Biochemist: What are we starting from, and how does it sit?

Structural biologist: A nanobody against the small subunit of exodeoxyribonuclease 7 from Bacillales. All structures and effects here come from a prediction model, so real binding may differ.

Biochemist: The target reads: MDKIELLTDDQINALAFEQAIERLENIVDRLESGNVPLEIAIDLFQEGMKLAKRCHKKLENIELKIETLLEEDGEIIKKPFEYEELHKE

The starting nanobody reads: EVQLQASGGGLVQAGGSLRLSCAASRSILDFFVEGWYRQAPGKQRELVASIFSGGITDYPDSVKGRFAISRDNAENTVYLQMNSLKPEDTAVYYCNTQDRHLENFWGQGTQVTVSS

Predicted starting complex, target first:
């Protein structure tokens, strides 16, 4: 049985969001198959956790970027939080 | 099945260059990652270059700046340009690809020998 080649930390950190999501989905599909020896499954799960963390970090950066763009548009009515404050919830 | 054919190895003087080729039997756009590995006698196989489906490349510090991986999608071929070769780079070089189901495909090795 061929050994699965795991990504190194450097490779994981080099991935774009789309490749990281794709790899994570591939790992999940492989783990769901049930044909993976326990030691290999643990290694895949660990790689999956690293990928999920990287994806989460990239989503946080995108969220911050969107908030910056909304502030540059300058419309008070468009801001969800200030909108809620104006309605005296 | 995927067949990988590695070629381009040989004898070269220290400081010289070689280009290795890895031709695939089907479209390399179908793979998540292609890589080059090397194995010297008595040592474990080590990754020396990788290229991902999006074109992103990565290298270990031992070869960074000296080796460059690239691909030609029309020819279904992945290349490894090796510059500033050192005797320590002497090894059998293998290309590898991993598909989106985590299945690995290995080419036969090509010998690279760097004389001092």
């Amino acid at each position: 049985m061929d050994k699965i080649e795991l990504l190194t930390d450097d490779q994981i950190n080099a991935l774009a969001f789309e490749q990281a999501i794709e790899r994570l989905e591939n790992i999940v599909d492989r783990l769901e198959s049930g044909n993976v020896p326990l030691e290999i499954a643990i290694d895949l799960f660990q790689e999956g956790m690293k990928l999920a963390k990287r994806c989460h970090k990239k989503l946080e950066n995108i969220e911050l970027k969107i908030e910056t763009l909304l502030e540059e548009d300058g419309e008070i009515i468009k801001k969800p939080f200030e909108y809620e404050e104006l309605h005296k919830e | 099945e995927v067949q990988l054919q590695a070629s381009g190895g040989g004898l070269v003087q220290a400081g010289g260059s070689l280009r290795l080729s890895c031709a695939a039997s089907r479209s390399i756009l179908d793979f998540f990652v292609e890589g080059w590995y090397r194995q010297a006698p008595g040592k474990q196989r080590e990754l020396v270059a990788s290229i991902f489906s999006g074109g992103i490349t990565d290298y270990p510090d031992s070869v960074k700046g000296r080796f460059a991986i690239s691909r030609d999608n029309a020819e279904n071929t992945v290349y490894l340009q090796m510059n500033s070769l050192k005797p320590e780079d002497t090894a059998v070089y293998y290309c590898n690809t991993q598909d989106r189901h985590l299945e690995n495909f290995w080419g036969q090795g090509t010998q690279v020998t760097v004389s001092s």

Structural biologist: Numbering each chain sequentially, rather than by an antibody scheme, the binder's CDR2 covers target Gln11 to Ala16. Its CDR1 and CDR3 meet the helix bearing Glu22, Arg23, Ile27 and Arg30, while CDR3 and the framework flank target Glu5.

Biochemist: What happens with phenylalanine 32 to tyrosine, in CDR1?

Structural biologist: Phe32 rests against target Leu15, Gln19, Glu22 and Arg23. The mutant comes out behind in the prediction, and the model cannot place it reliably. The added hydroxyl may be hard to accommodate, so the starting design remains the incumbent, our best so far.

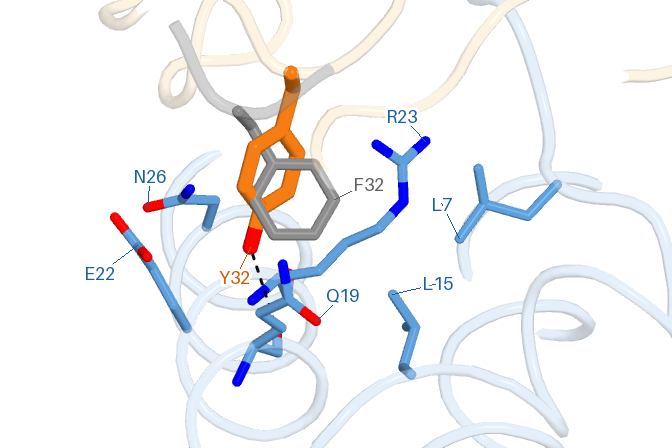
Phenylalanine 32 to tyrosine near Leu15, Glu22 and Arg23, with the old side chain gray, the new one orange and target residues blue. Only one of the repeated predictions is pictured each time, with dashes for its possible hydrogen bonds; a bond that most other predictions lack is treated as absent in the text.

Biochemist: And isoleucine 56 to proline, in CDR2?

Structural biologist: Ile56 lies against target Ala16. Predicted binding is essentially unchanged, and the incumbent stays. Proline only grazes Ala14 and Gln19, and binder Asn104 loses its hydrogen bond to the Lys3 backbone, suggesting that neither original contact is critical.

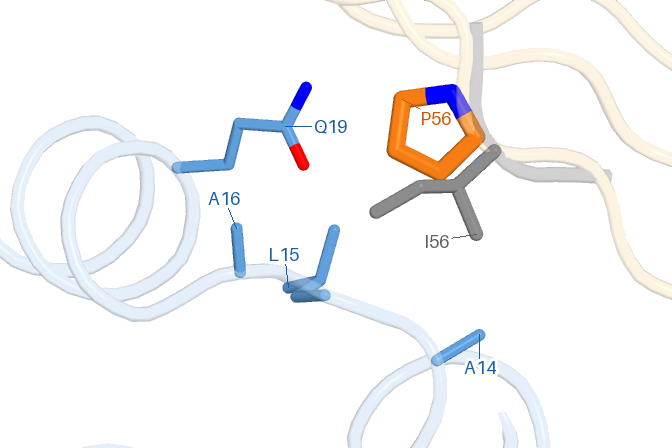
Isoleucine 56 to proline, with target Ala14, Ala16 and Gln19.

Biochemist: What about phenylalanine 52 to tyrosine with glycine 54 to aspartate?

Structural biologist: Both are in CDR2, where Phe52 covers target Gln11 and Leu15 and Gly54 brushes Gln19. The pair is predicted to impair binding, and its placement is uncertain. A hydroxyl near Leu15 or a charge on this acidic target could be responsible.

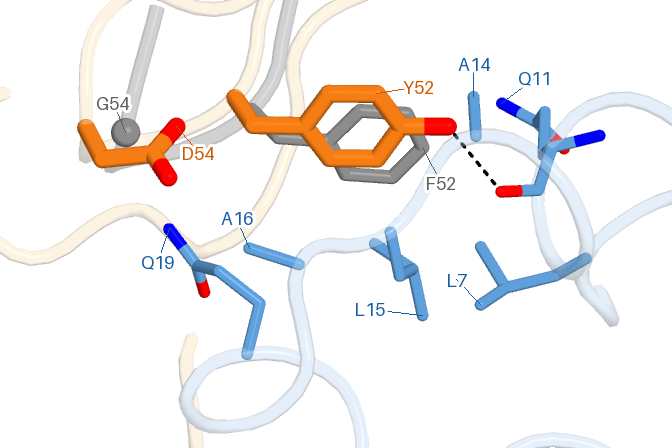
Phenylalanine 52 to tyrosine and glycine 54 to aspartate, with target Gln11, Leu15 and Gln19.

Biochemist: Aspartate 58 to serine?

Structural biologist: Asp58, in CDR2, makes only glancing contact with target Asp10 and Gln11. Serine gives a predicted gain and becomes the incumbent. It hydrogen-bonds to the Asp10 backbone and, along with binder Ser50, nestles against Gln11. Removing a negative charge beside Asp10 probably allows the closer fit.

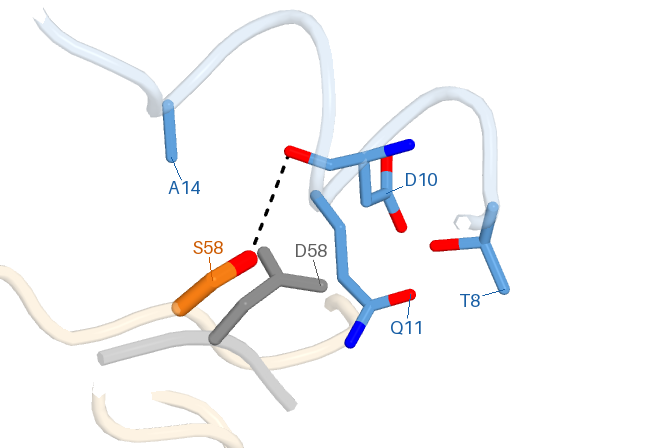
Aspartate 58 to serine, with target Asp10 and Gln11.

Biochemist: How does phenylalanine 52 to leucine fare with glycine 54 to phenylalanine?

Structural biologist: The old ring lies on target Gln11 and Leu15, and the glycine skims Gln19. This mutant is less likely to bind, by the model. Leu52 keeps the same partners and Phe54 meets Gln19, but binder Leu47 and Ser50 no longer press on Gln11. That loosening may be the cost, and either substitution could cause it.

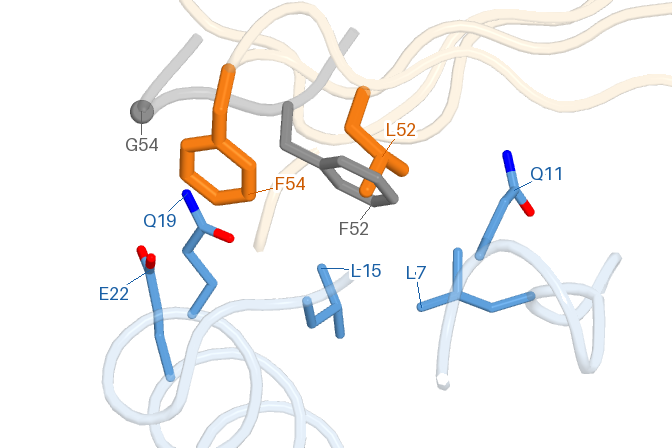
Phenylalanine 52 to leucine and glycine 54 to phenylalanine, with target Gln11, Leu15 and Gln19.

Biochemist: Serine 50 to arginine?

Structural biologist: Ser50, in CDR2, sits against target Gln11 and hydrogen-bonds to it. The predicted loss is large, and no dependable arrangement emerges. Arginine is probably too long for a spot where a small hydroxyl already reaches the target.

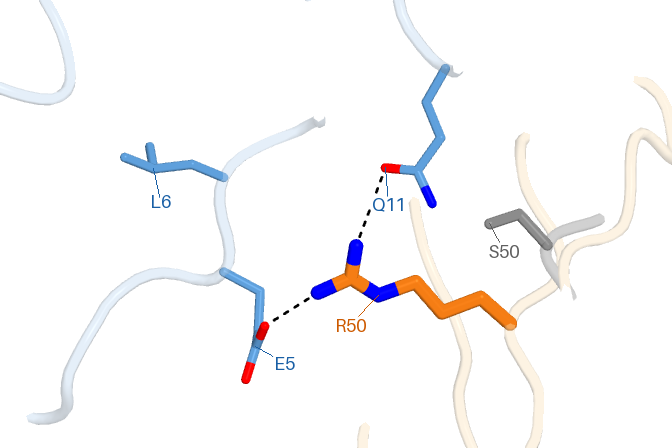
Serine 50 to arginine, with target Glu5, Leu6 and Gln11.

Biochemist: Suppose serine 58 goes back to aspartate, with glutamate 103 to asparagine in CDR3.

Structural biologist: Ser58 holds the target's Asp10 backbone and Gln11, while Glu103 in this model lies near the like charge of Asp2. The combination comes out behind in the prediction. Asp58 trades serine's contacts for Ala14, and Asn103 just brushes Arg30. Undoing the earlier gain is the likely cause, though the substitutions are not separated here.

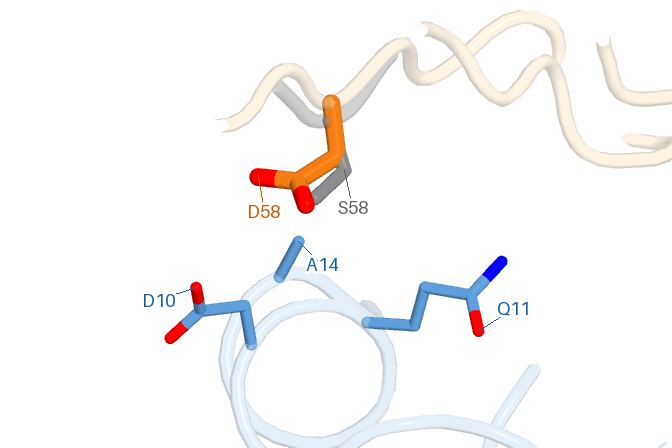
Serine 58 to aspartate, with target Asp10, Gln11 and Ala14.

Biochemist: Phenylalanine 32 to tryptophan, together with isoleucine 56 to tyrosine?

Structural biologist: In the incumbent, Phe32 touches target Glu22 and Arg23, and Ile56 touches Ala14 and Ala16. The result is a predicted loss. Yet Trp32 spreads onto Leu7, Leu15 and Gln19 and hydrogen-bonds to Glu22, while Tyr56 meets Ala16 and Gln19. These broader contacts do not explain the outcome.

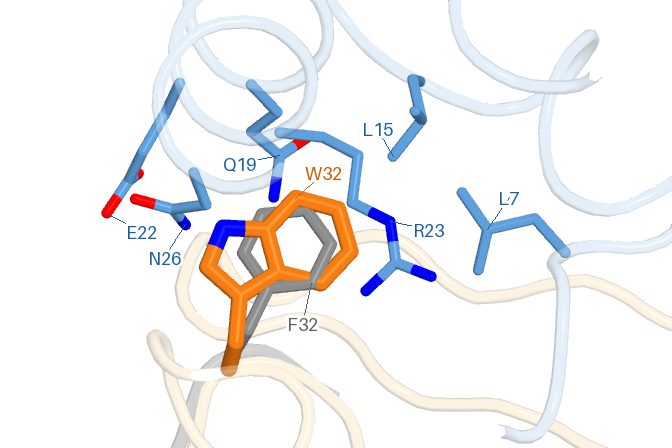
Phenylalanine 32 to tryptophan, with target Leu7, Leu15, Gln19 and Glu22.

Biochemist: What does asparagine 104 to aspartate do?

Structural biologist: Asn104, in CDR3, hydrogen-bonds to the target's Lys3 backbone and leans on Glu5. The substitution is predicted to improve binding, so it joins Ser58 in the incumbent. Asp104 bonds to the Glu5 backbone instead, and binder Leu102 swaps Leu44 for Asn26. A carboxylate accepts backbone hydrogen bonds well, which may outweigh having an acidic neighbour.

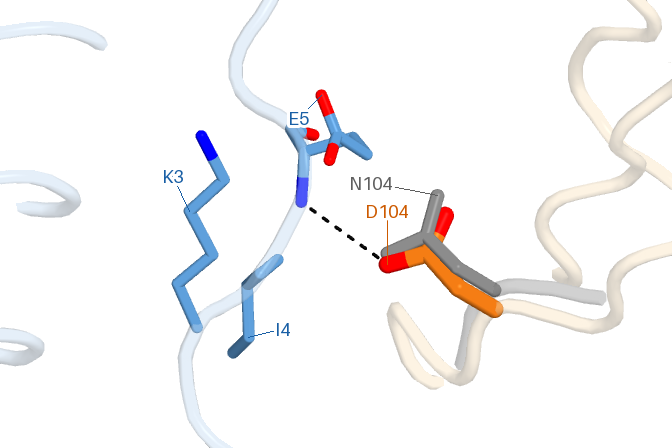
Asparagine 104 to aspartate, with target Lys3, Ile4 and Glu5.

Biochemist: Leucine 102 to histidine, in the same loop?

Structural biologist: Leu102 is tucked among target Ile4, Arg23, Asn26 and Ile27. Histidine comes out far behind in the prediction, although it touches Ile4, Ile27 and Leu44 and hydrogen-bonds to Arg23 and Glu47. Those bonds probably cannot repay burying a polar ring among greasy side chains.

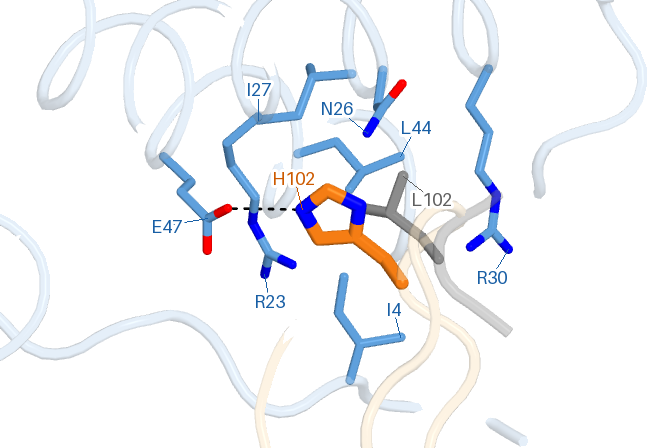
Leucine 102 to histidine, with target Ile4, Arg23, Ile27, Leu44 and Glu47.

Biochemist: And serine 58 to lysine with arginine 100 to glycine?

Structural biologist: Ser58 adjoins target Gln11, and Arg100 in CDR3 forms a salt bridge with Glu22. By the model, this mutant is much less likely to bind, and it finds no convincing position. Glycine cannot make the bridge and lysine may crowd Gln11, but their shares are unknown.

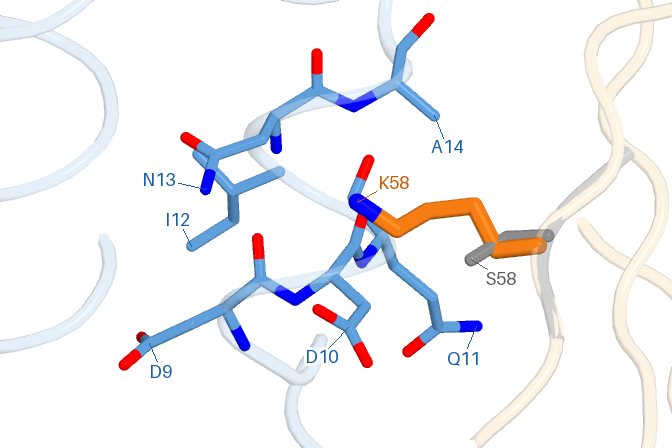
Serine 58 to lysine, laid onto the earlier design's pose, with target Asp10, Gln11 and Ala14.

Biochemist: Phenylalanine 52 to valine, alone?

Structural biologist: Phe52 still spans target Gln11 and Leu15. Valine brings a large predicted loss. It keeps Gln11 but falls short of Leu15, and binder Leu47 slips off Gln11. New hydrogen bonds elsewhere, to Glu5 and Asn26, apparently cannot replace the ring's broad nonpolar face.

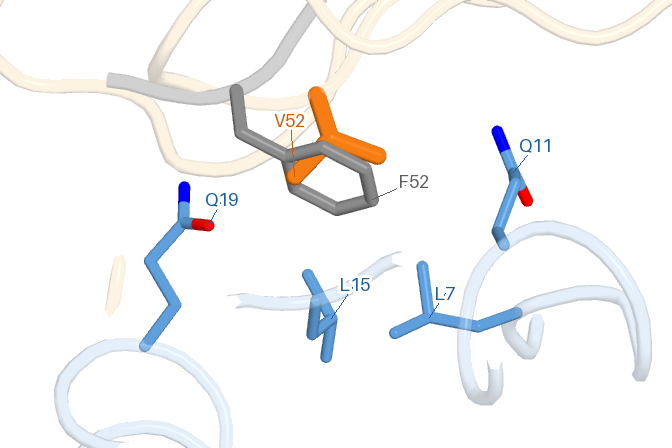
Phenylalanine 52 to valine, with target Gln11 and Leu15.

Biochemist: What about histidine 101 to lysine with glutamate 103 to asparagine?

Structural biologist: Both CDR3 residues engage target Arg30 here, His101 through its backbone and Glu103 through a salt bridge. The pair comes out ahead in the prediction and enters the incumbent. Lys101 keeps the backbone bond, while Asn103 hardly reaches Arg30. Losing a bridge does not explain a gain; perhaps a more positive loop suits the acidic target. Neither substitution can be credited alone.

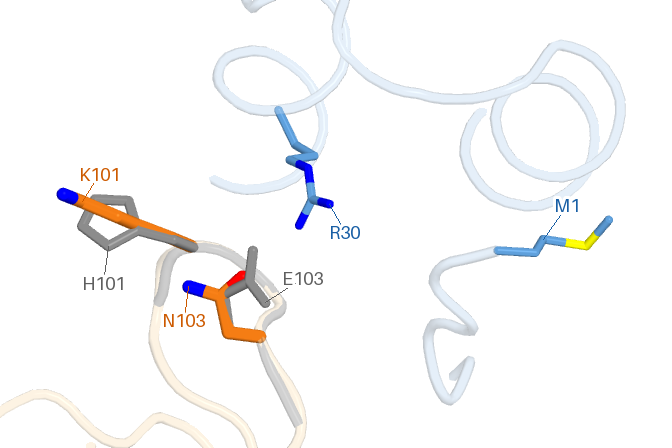
Histidine 101 to lysine and glutamate 103 to asparagine, with target Met1 and Arg30.

Biochemist: Phenylalanine 32 to asparagine?

Structural biologist: The ring lies along target Glu22 and Arg23. Replacing it is predicted to impair binding severely. Asn32 scarcely reaches either residue, so the aliphatic stems of those charged side chains probably favor a larger, nonpolar partner.

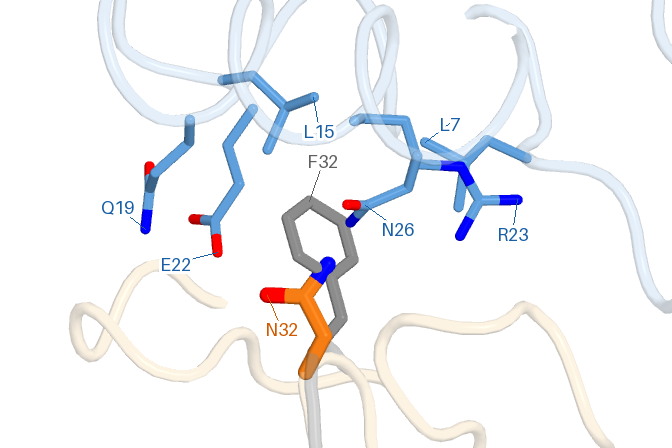
Phenylalanine 32 to asparagine, with target Glu22 and Arg23.

Biochemist: And leucine 102 to phenylalanine?

Structural biologist: Leu102 now contacts target Ile4, Ile27, Arg30 and Leu44, and its backbone bonds to Arg30. The prediction puts the mutant about level, so leucine stays. Phe102 keeps those neighbours and adds Arg23 and Asn26, but the backbone bonds from binder residues 101 and 102 to Arg30 disappear. The patch seems to tolerate a ring if it is nonpolar.

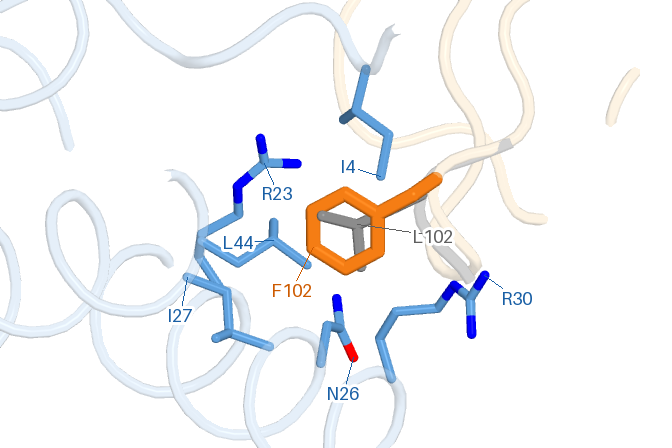
Leucine 102 to phenylalanine, with target Ile4, Ile27, Arg30 and Leu44.

Biochemist: Isoleucine 56 to arginine?

Structural biologist: Ile56 rests on target Ala14. There is a heavy predicted loss, with the binder's location left in doubt. A long, charged side chain may fit poorly on this small nonpolar surface, even though the target is acidic overall.

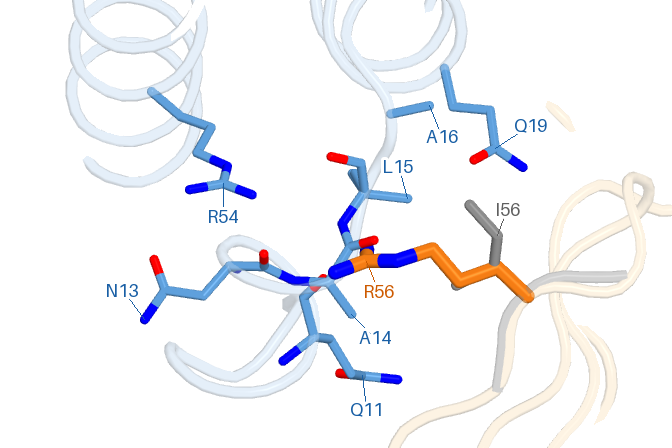
Isoleucine 56 to arginine, laid onto the earlier design's pose, with target Ala14, Ala16 and Arg54.

Biochemist: Phenylalanine 52 to tyrosine, paired with serine 58 to lysine?

Structural biologist: Both residues touch target Gln11, with Phe52 also on Leu15 and Ser58 bonded to the Asp10 backbone. The mutant falls far behind in the prediction and cannot be positioned with confidence. Crowding around Gln11 is plausible, but neither substitution appears on its own in any mutant.

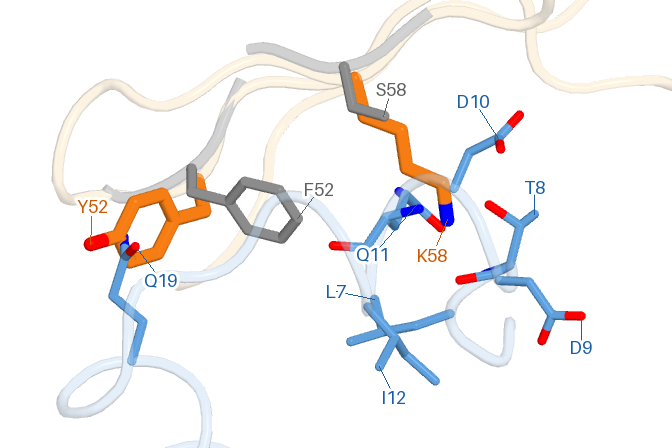
Phenylalanine 52 to tyrosine and serine 58 to lysine, laid onto the earlier design's pose, with target Asp10 and Gln11.

Biochemist: And serine 58 to tyrosine with lysine 101 back to histidine?

Structural biologist: Ser58 engages target Gln11 and the Asp10 backbone, and the Lys101 backbone bonds to Arg30. Together the substitutions make binding less likely, by the model. His101 retains its bond, whereas Tyr58 lies across Asp10, Gln11 and Ala14 without serine's. That missing bond could matter, as could the lost positive charge.

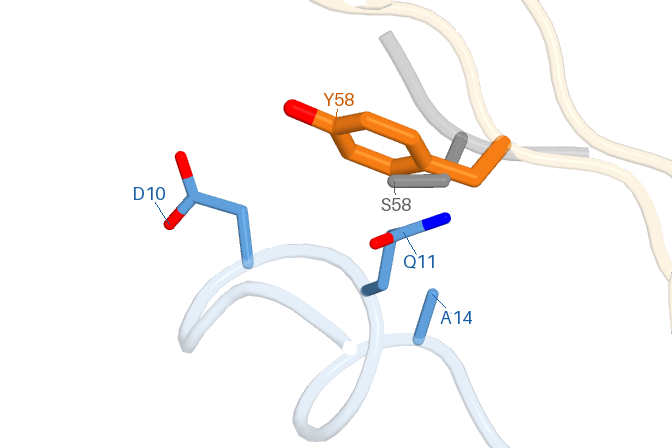
Serine 58 to tyrosine, with target Asp10, Gln11 and Ala14.

Biochemist: Which design is best overall?

Structural biologist: The incumbent carrying aspartate 58 to serine, histidine 101 to lysine, glutamate 103 to asparagine and asparagine 104 to aspartate. It comes out far ahead of the start in the prediction, with a confidently modelled interface.

Its sequence is: EVQLQASGGGLVQAGGSLRLSCAASRSILDFFVEGWYRQAPGKQRELVASIFSGGITSYPDSVKGRFAISRDNAENTVYLQMNSLKPEDTAVYYCNTQDRKLNDFWGQGTQVTVSS

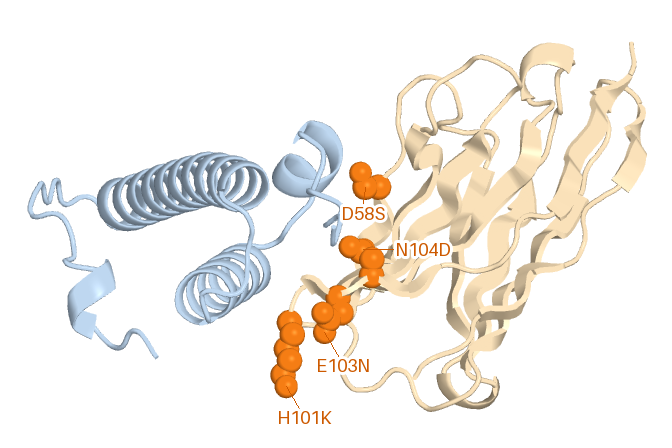
The final complex, with the target pale blue, the binder pale orange and side chains that differ from the start as orange spheres.

Biochemist: So what does this target want from a binder?

Structural biologist: The predictions favor nonpolar side chains at key binder positions: Phe32 along target Glu22 and Arg23, Phe52 over Gln11 and Leu15, and leucine or phenylalanine at 102 against Ile4, Ile27 and Leu44. Around target Asp10 and Gln11, they favor small hydrogen-bonding residues, Ser50 and Ser58. In CDR3, they favor Asp104 at the Glu5 backbone and Lys101 paired with Asn103, while Gln98 and Arg100 retain their links to Arg23 and Glu22.

They argue against arginine at 50 or 56, aspartate at 58, polar groups at 32 or 102, and shrinking 52 to valine. Extra contacts alone are no guarantee of a predicted gain.